# Editing a nanobody against a YCII-related protein

The starting design is a nanobody modelled against a bacterial YCII-related domain-containing protein. Its CDR3 loop runs along a target strand and leans on a neighbouring helix, with framework and CDR2 residues holding an adjacent patch. Every structure and binding outcome here comes from computation rather than experiment.

Target: MPFMVLAYDGKDAEAPVRRQGARPAHFARVAPEAESGRLLIGGPLTDADGRMIGSMMVLDLPDEAAVHAWLADDPYVRQEVWKDISILPFQVAPLKYRPLSTG

Starting binder: EVQLVESGGGLVQAGGSLRLSCAASGFTFSISAMTWYRQAPGKEREWVAAISYSGDTTYADSVKGRFTISRDNSKNTVYLQMNSLKPEDTAVYYCNVFLKTKKHKFRRYWGQGTQVTVSS

Co-folded model of the target and the binder:
Amino acid sequence: MPFMVLAYDGKDAEAPVRRQGARPAHFARVAPEAESGRLLIGGPLTDADGRMIGSMMVLDLPDEAAVHAWLADDPYVRQEVWKDISILPFQVAPLKYRPLSTG
Amino acid sequence: EVQLVESGGGLVQAGGSLRLSCAASGFTFSISAMTWYRQAPGKEREWVAAISYSGDTTYADSVKGRFTISRDNSKNTVYLQMNSLKPEDTAVYYCNVFLKTKKHKFRRYWGQGTQVTVSS
């Protein structure tokens, strides 16, 4: 069951430093989740200047409680990168999506 | 109103032990994950340990093997048993919970903290 997670970083001056410090652990954690299909898509949100200000992801998990447990173990939650988190049920429209270029 | 009240801090010599408690109210404790953080002077707050609603525990590498998190759902209380304390463990320790506040919104709630000071 897909869930959309919208997460914004803190507004304080140290917020970019916290994200940078946690990012290697976050990537190491979410990479196998993308391989397994539990993470369907995700990435940083950026402002007009290209600075990272948050994250969006779509998780395929049984229910909202599973999403909450999954997020609680994420380095961006543990290290307080994400300060404001929304979790909404999501449905993938039945369309033929092309693969995204990720680099 | 969500309230988290830490206690059990104090001054202890290196190698000693302390047991911290966090009394919780204003939410359904038995289905909530509970977390300990700490903040040393001049440093960012850091994650220490967490316990899921089902009792599964995780620890920061710096405390693994020395600290034990536990919970008592009948008392709405989470504990942190700290053994083999080091001067590096000197910090204010905070209890934390991550809760649904409104439809689709989740936020952290913090206690006011309890001071732990480990002398050489």
């Amino acid at each position: 069951m897909p869930f959309m997670v919208l997460a914004y970083d803190g507004k304080d001056a140290e917020a970019p430093v916290r994200r940078q410090g946690a990012r290697p652990a976050h990537f190491a954690r979410v990479a196998p989740e993308a391989e397994s299909g539990r993470l369907l898509i995700g990435g940083p949100l950026t402002d007009a200047d290209g600075r990272m200000i948050g994250s969006m992801m779509v998780l395929d998990l049984p229910d909202e409680a599973a999403v909450h447990a999954w997020l609680a173990d994420d380095p961006y939650v543990r290290q307080e990168v994400w300060k404001d988190i929304s979790i909404l049920p999501f449905q993938v429209a039945p369309l033929k999506y092309r693969p995204l270029s990720t680099g | 109103e969500v309230q988290l009240v830490e206690s059990g801090g104090g001054l202890v010599q290196a190698g000693g032990s302390l047991r911290l408690s966090c009394a919780a109210s204003g939410f359904t404790f038995s289905i909530s994950a509970m977390t300990w953080y700490r903040q040393a002077p001049g440093k960012e707050r850091e994650w220490v340990a967490a316990i899921s609603y089902s009792g599964d525990t995780t620890y920061a590498d710096s405390v693994k093997g020395r600290f034990t998190i536990s919970r008592d759902n009948s008392k709405n209380t989470v504990y942190l048993q700290m053994n083999s304390l080091k001067p590096e463990d000197t910090a204010v320790y905070y209890c934390n919970v991550f809760l649904k506040t409104k439809k689709h919104k989740f936020r952290r709630y913090w206690g006011q903290g309890t001071q732990v000071t480990v002398s050489s």

Numbering is sequential along each chain, with no antibody scheme. Each round edits the parent, the best design so far.

## Round 1: F98L

Binder F98, in CDR3, touches target H68 on the helix and I85 on the strand. With leucine here, the predicted hold stays about the same, and the parent stands. L98 keeps H68 but loses I85, suggesting that the ring is dispensable.

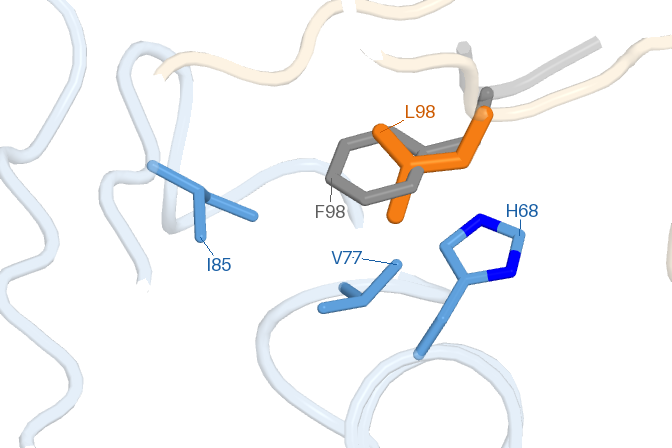
F98L near target H68, V77 and I85, with the old side chain gray, the new one orange and target residues blue. These views use one predicted model apiece and draw its polar contacts as dashes; some don't hold up in repeat predictions, and the text doesn't count them.

## Round 2: R108Y

Binder R108, in CDR3, hydrogen-bonds to the backbone of target V77 and W82 and touches V77 and E80. The model reports greatly impaired binding, so the edit is dropped. No reliable pose emerges; a rigid ring may fit poorly where arginine could bend.

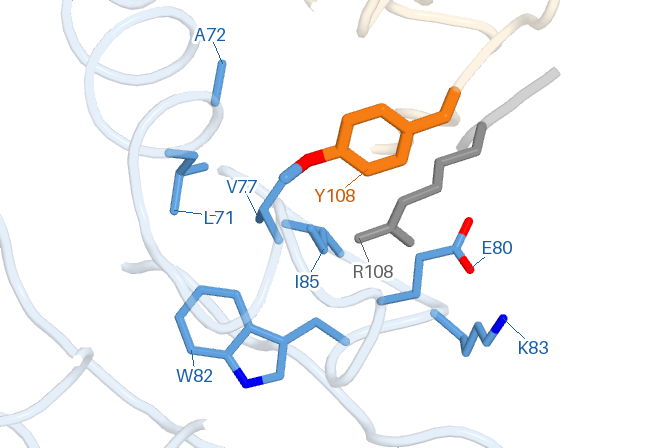
R108Y near target V77, E80 and W82.

## Round 3: F106V

Binder F106, in CDR3, rests against target E64, H68 and I87 and pairs its backbone with I85. Valine makes the binder about as sticky in prediction and is not adopted. V106 keeps the pairing and touches target I85 and I87, so a smaller hydrophobe apparently suffices here.

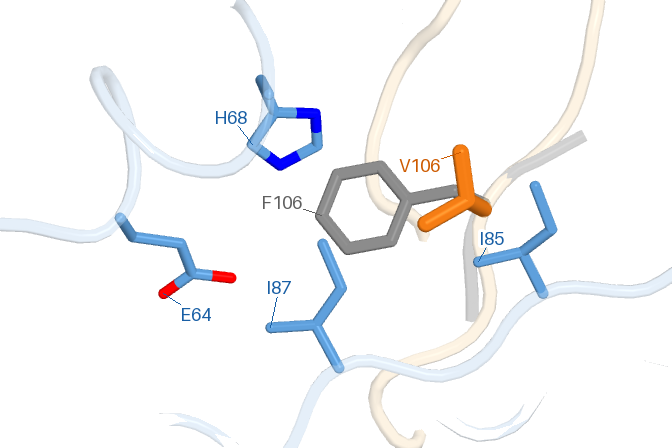
F106V near target H68, I85 and I87.

## Round 4: R108T

Threonine replaces the binder arginine that reaches target V77, E80 and W82. The computed effect is strongly unfavorable, and the parent stays. No dependable pose is found. Threonine may be too short for arginine's hydrogen bonds while offering little nonpolar surface instead.

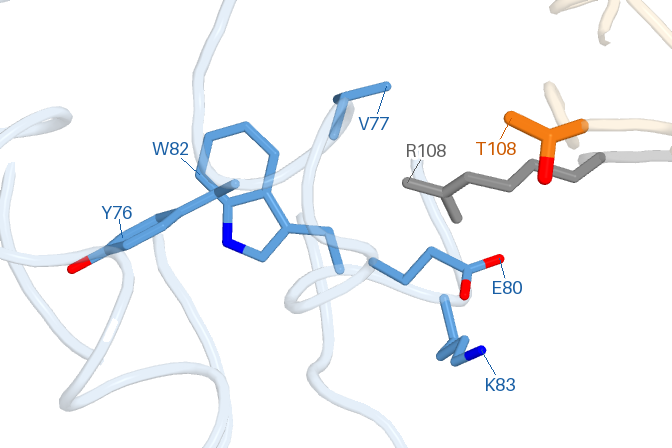
R108T near target V77, E80 and W82.

## Round 5: F106L

Leucine replaces the binder ring lying against target E64, H68 and I87. The hold is expected to remain similar, so the parent is retained. L106 touches target H68, I85 and I87 and preserves the backbone pairing, again suggesting that nonpolar character matters more than aromaticity.

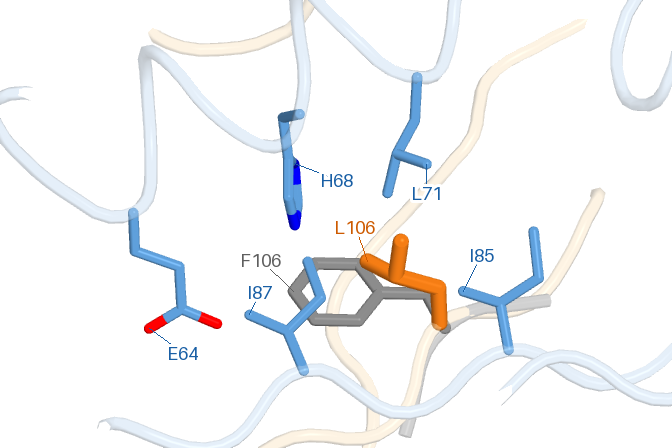
F106L near target H68, I85 and I87.

## Round 6: F98M

Binder F98, against target H68 and I85, becomes methionine. Modelled binding improves greatly, and this design becomes the parent. M98 touches target V77, while binder F106 gains L71 and I85. A flexible, unbranched chain may let this hydrophobic cluster settle in a way that phenylalanine and leucine do not.

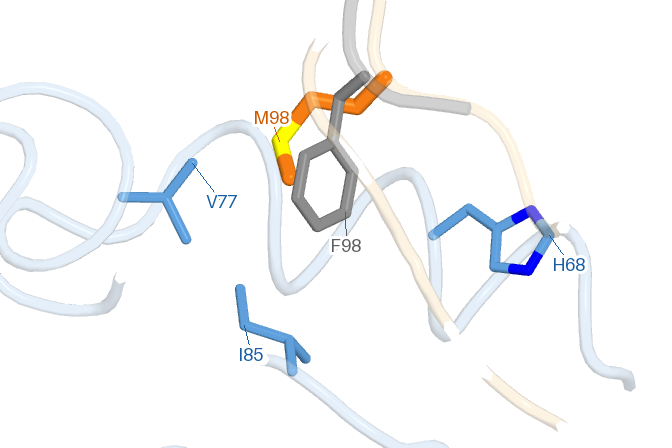
F98M near target H68, V77 and I85.

## Round 7: T58I

Binder T58, in CDR2, hydrogen-bonds to target R78. Isoleucine leaves the binder far less sticky in prediction and is discarded. The model cannot place the binder with confidence, perhaps because this parent relies on the threonine hydroxyl to hold R78.

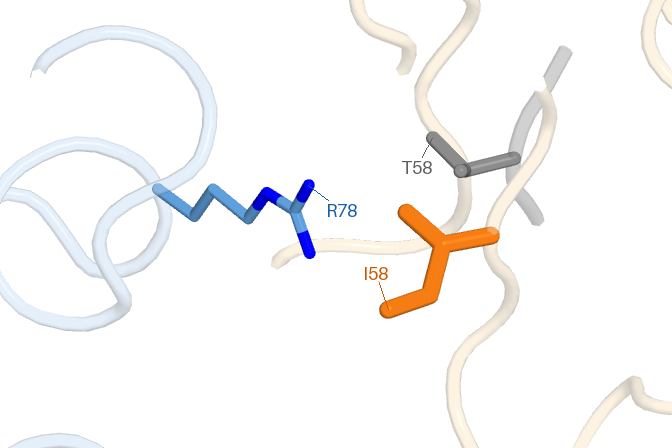
T58I near target R78.

## Round 8: F106T

Binder F106 now touches target H68, L71, I85 and I87. Threonine's predicted effect is strongly unfavorable, so phenylalanine stays. T106 hydrogen-bonds to the I85 backbone but loses the other neighbours. Similarly shaped valine was tolerated, which points to polarity as the problem, although the parent has changed since.

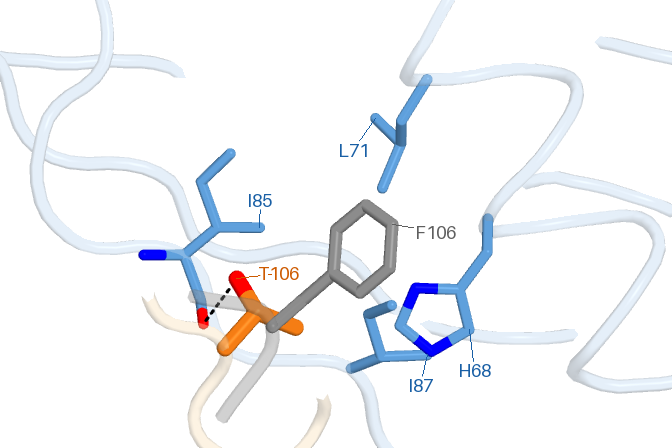
F106T near target H68, L71, I85 and I87.

## Round 9: K105I

Binder K105, in CDR3, forms a salt bridge with target D84 and a hydrogen bond with S86. With isoleucine, the hold is expected to loosen, and the edit is dropped. I105 only grazes the strand, though binder R107 takes over D84. This polar face probably favors a polar partner.

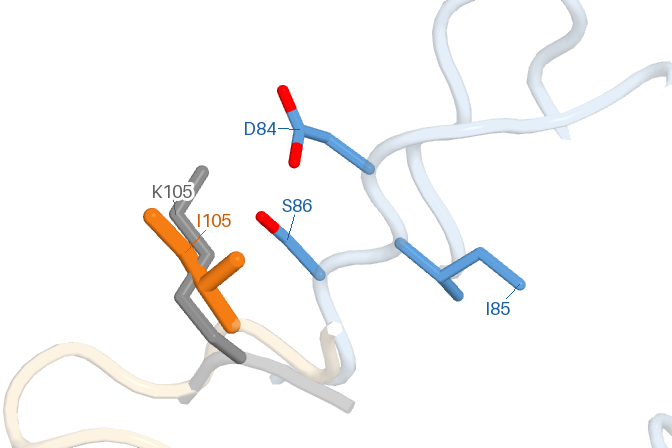
K105I near target D84, I85 and S86.

## Round 10: H104M

Binder H104, in CDR3, pairs its backbone with target I87 and touches L88. The model reports impaired binding, so histidine stays. M104 keeps the pairing and touches target I87, L88 and P89, while binder F106 loses side-chain contact with I85. These contacts do not clearly explain the decline.

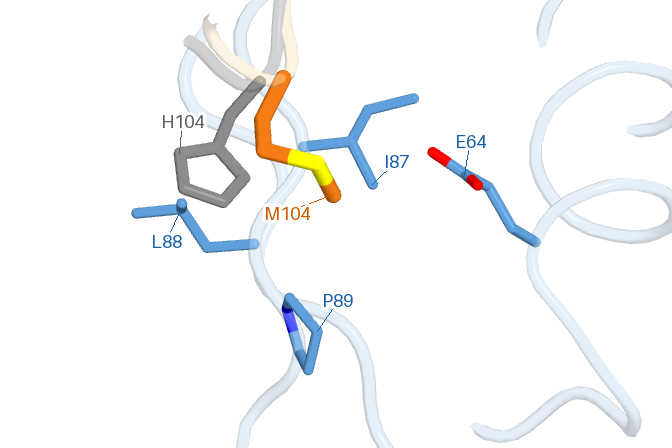
H104M near target I87, L88 and P89.

## Round 11: R108I

Binder R108 still hydrogen-bonds to the backbone of target V77 and W82 and touches E80. Isoleucine makes the binder far stickier in prediction, giving a new parent carrying F98M/R108I.

The pose shifts. I108 nestles against target V77 and I85 and pairs its backbone with K83, while binder Y37 moves its hydrogen bond from the R78 backbone to that of A72. A compact hydrophobe seems to suit this spot better than bulky tyrosine or polar threonine, though those were tried without M98.

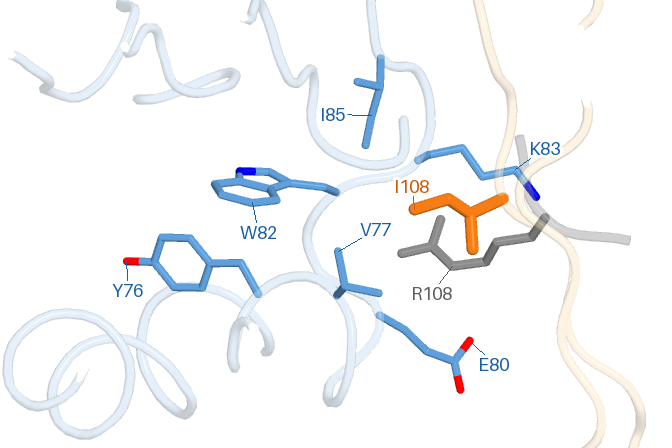
R108I near target V77, K83 and I85.

## Round 12: M34T

Binder M34, in CDR1, has no lasting target contact. The computed effect is unfavorable, and the parent stands. T34 makes none either, yet binder M98 loses target L71 and I85. Position 34 usually faces the nanobody core, so shrinking it may disturb the support for CDR3.

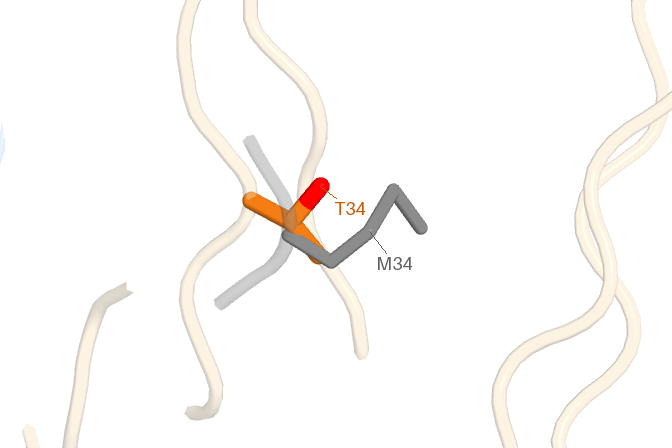
M34T, with no target residue close enough to draw.

## Round 13: A33L

Binder A33, also in CDR1, makes no consistent target contact. With leucine, the predicted hold loosens, so alanine stays. L33 reaches target H68, but binder M98 loses L71 and binder I108 loses a hydrogen bond to K83. The added bulk may nudge CDR3 out of place.

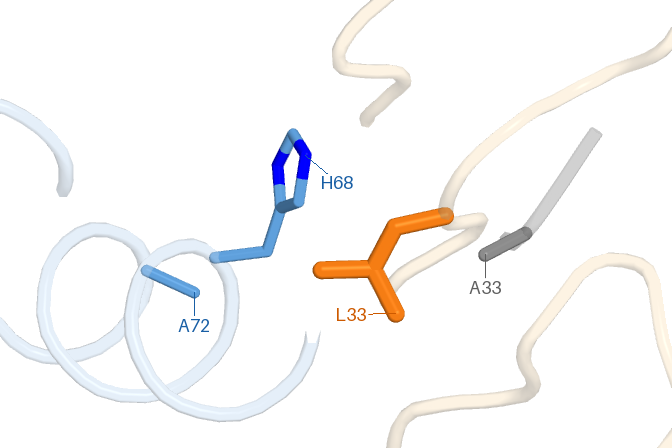
A33L near target H68 and A72.

## Round 14: F106K

In this parent, binder F106 touches target H68 and I87 and pairs with I85. Modelled binding is impaired with lysine, which is not kept. K106 preserves those contacts, but nearby hydrogen bonds to target S86 and K83 disappear. Its hydrocarbon stem may partly substitute for the ring, while its charge suits the patch poorly.

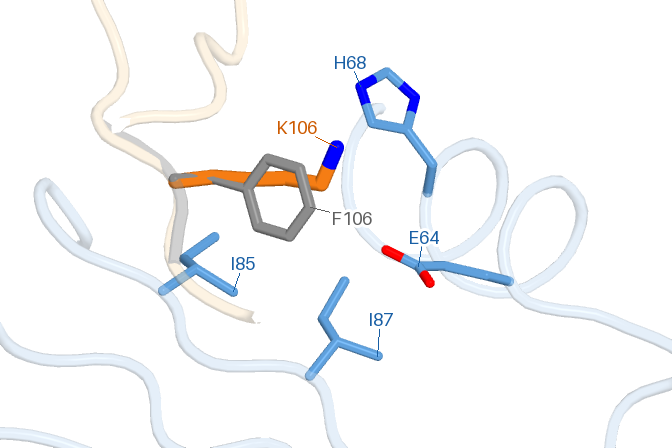
F106K near target H68, I85 and I87.

## Round 15: K100R

Binder K100, in CDR3, has lost its initial salt bridge to target E64. Arginine leaves predicted stickiness about the same, and the parent is retained. R100 restores the bridge while binder K105 loses its hydrogen bond to target S86, so gain and loss may cancel.

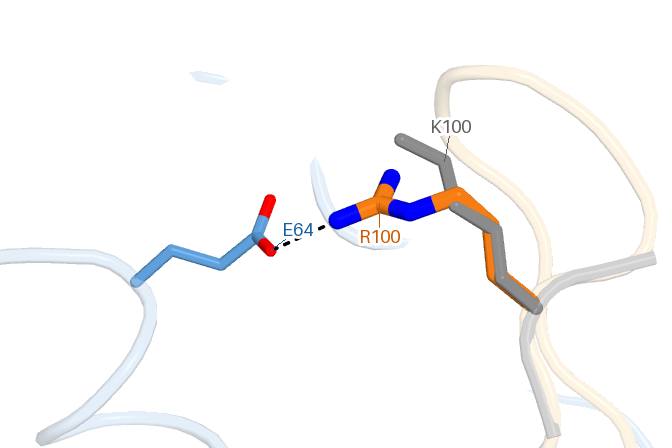
K100R near target E64.

## Round 16: F106S

Serine replaces the binder ring touching target H68 and I87. The computed effect is strongly unfavorable, and the edit is discarded. S106 retains only the backbone pairing with I85. As with threonine, a small polar group probably leaves the hydrophobic patch uncovered.

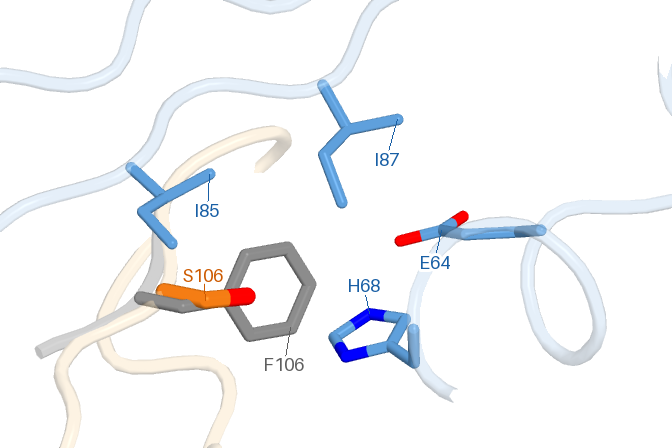
F106S near target H68, I85 and I87.

## Round 17: M98P

Binder M98 now lies against target H68, L71 and I85. With proline, the hold is expected to loosen sharply, so methionine stays. P98 makes no lasting contact. Proline lacks the reach of the other residues tried here and may also distort the base of CDR3.

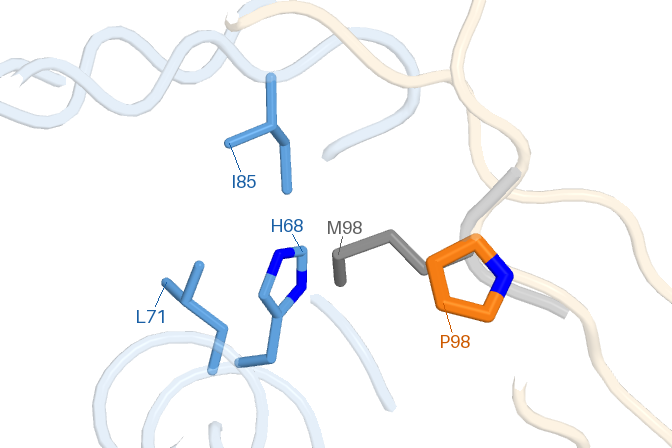
M98P near target H68, L71 and I85.

## Round 18: K105P

Binder K105 hydrogen-bonds to target S86. The model reports greatly impaired binding, and the parent stands. No trustworthy pose results. Proline removes the polar side chain and constrains the backbone, which probably disrupts the strand pairing on either side.

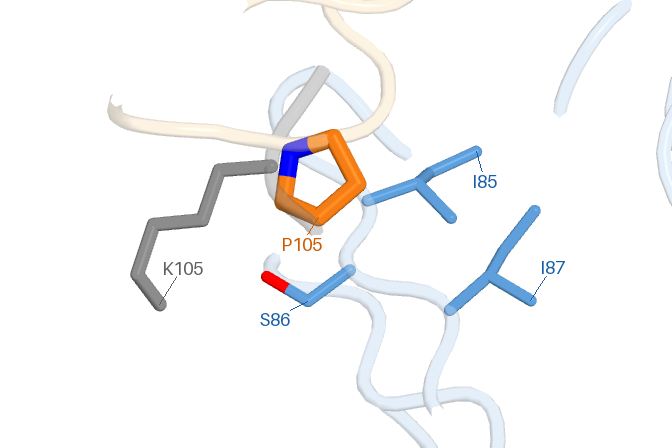
K105P near target I85, S86 and I87.

## The final design: F98M/R108I

The best design carries F98M/R108I. It is predicted to bind far better than the start, with a confidently modelled interface.

Final binder: EVQLVESGGGLVQAGGSLRLSCAASGFTFSISAMTWYRQAPGKEREWVAAISYSGDTTYADSVKGRFTISRDNSKNTVYLQMNSLKPEDTAVYYCNVMLKTKKHKFRIYWGQGTQVTVSS

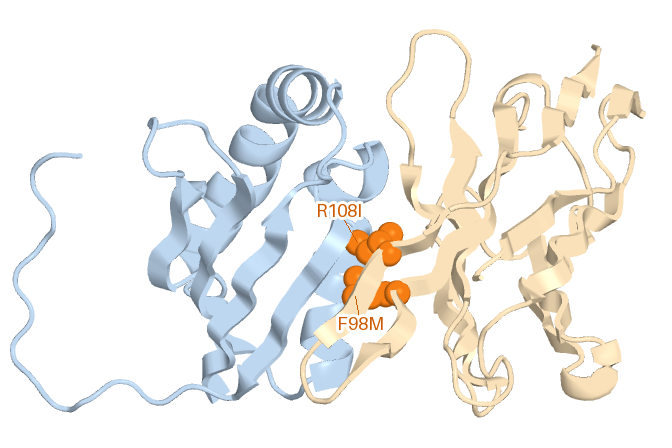
The final complex, with the target pale blue, the binder pale orange and the F98M/R108I side chains as orange spheres.

## What this target wants

The predictions favor a CDR3 that pairs with the target strand, with binder positions 104, 106 and 108 meeting the backbone of target I87, I85 and K83. Nonpolar side chains cover target H68, L71, V77, I85 and I87: flexible methionine at binder 98, phenylalanine at 106 and compact isoleucine at 108. Leucine and valine also serve at 106, though they were tested only in the starting design.

Polar contacts complete the interface. Binder K105 and R107 meet target S86 and D84, and histidine is favored over methionine at 104. Framework residues Y37, R45 and W110 surround target R78, with R45 also forming a salt bridge to E80.

The predictions disfavor polar or charged residues at binder 106, proline at 98 or 105, isoleucine at 105, and tyrosine or threonine at 108. They also favor leaving binder A33, M34 and T58 alone, although none makes a steady contact in the final pose. An added contact is no guarantee of better predicted binding, so check what its neighbours lose.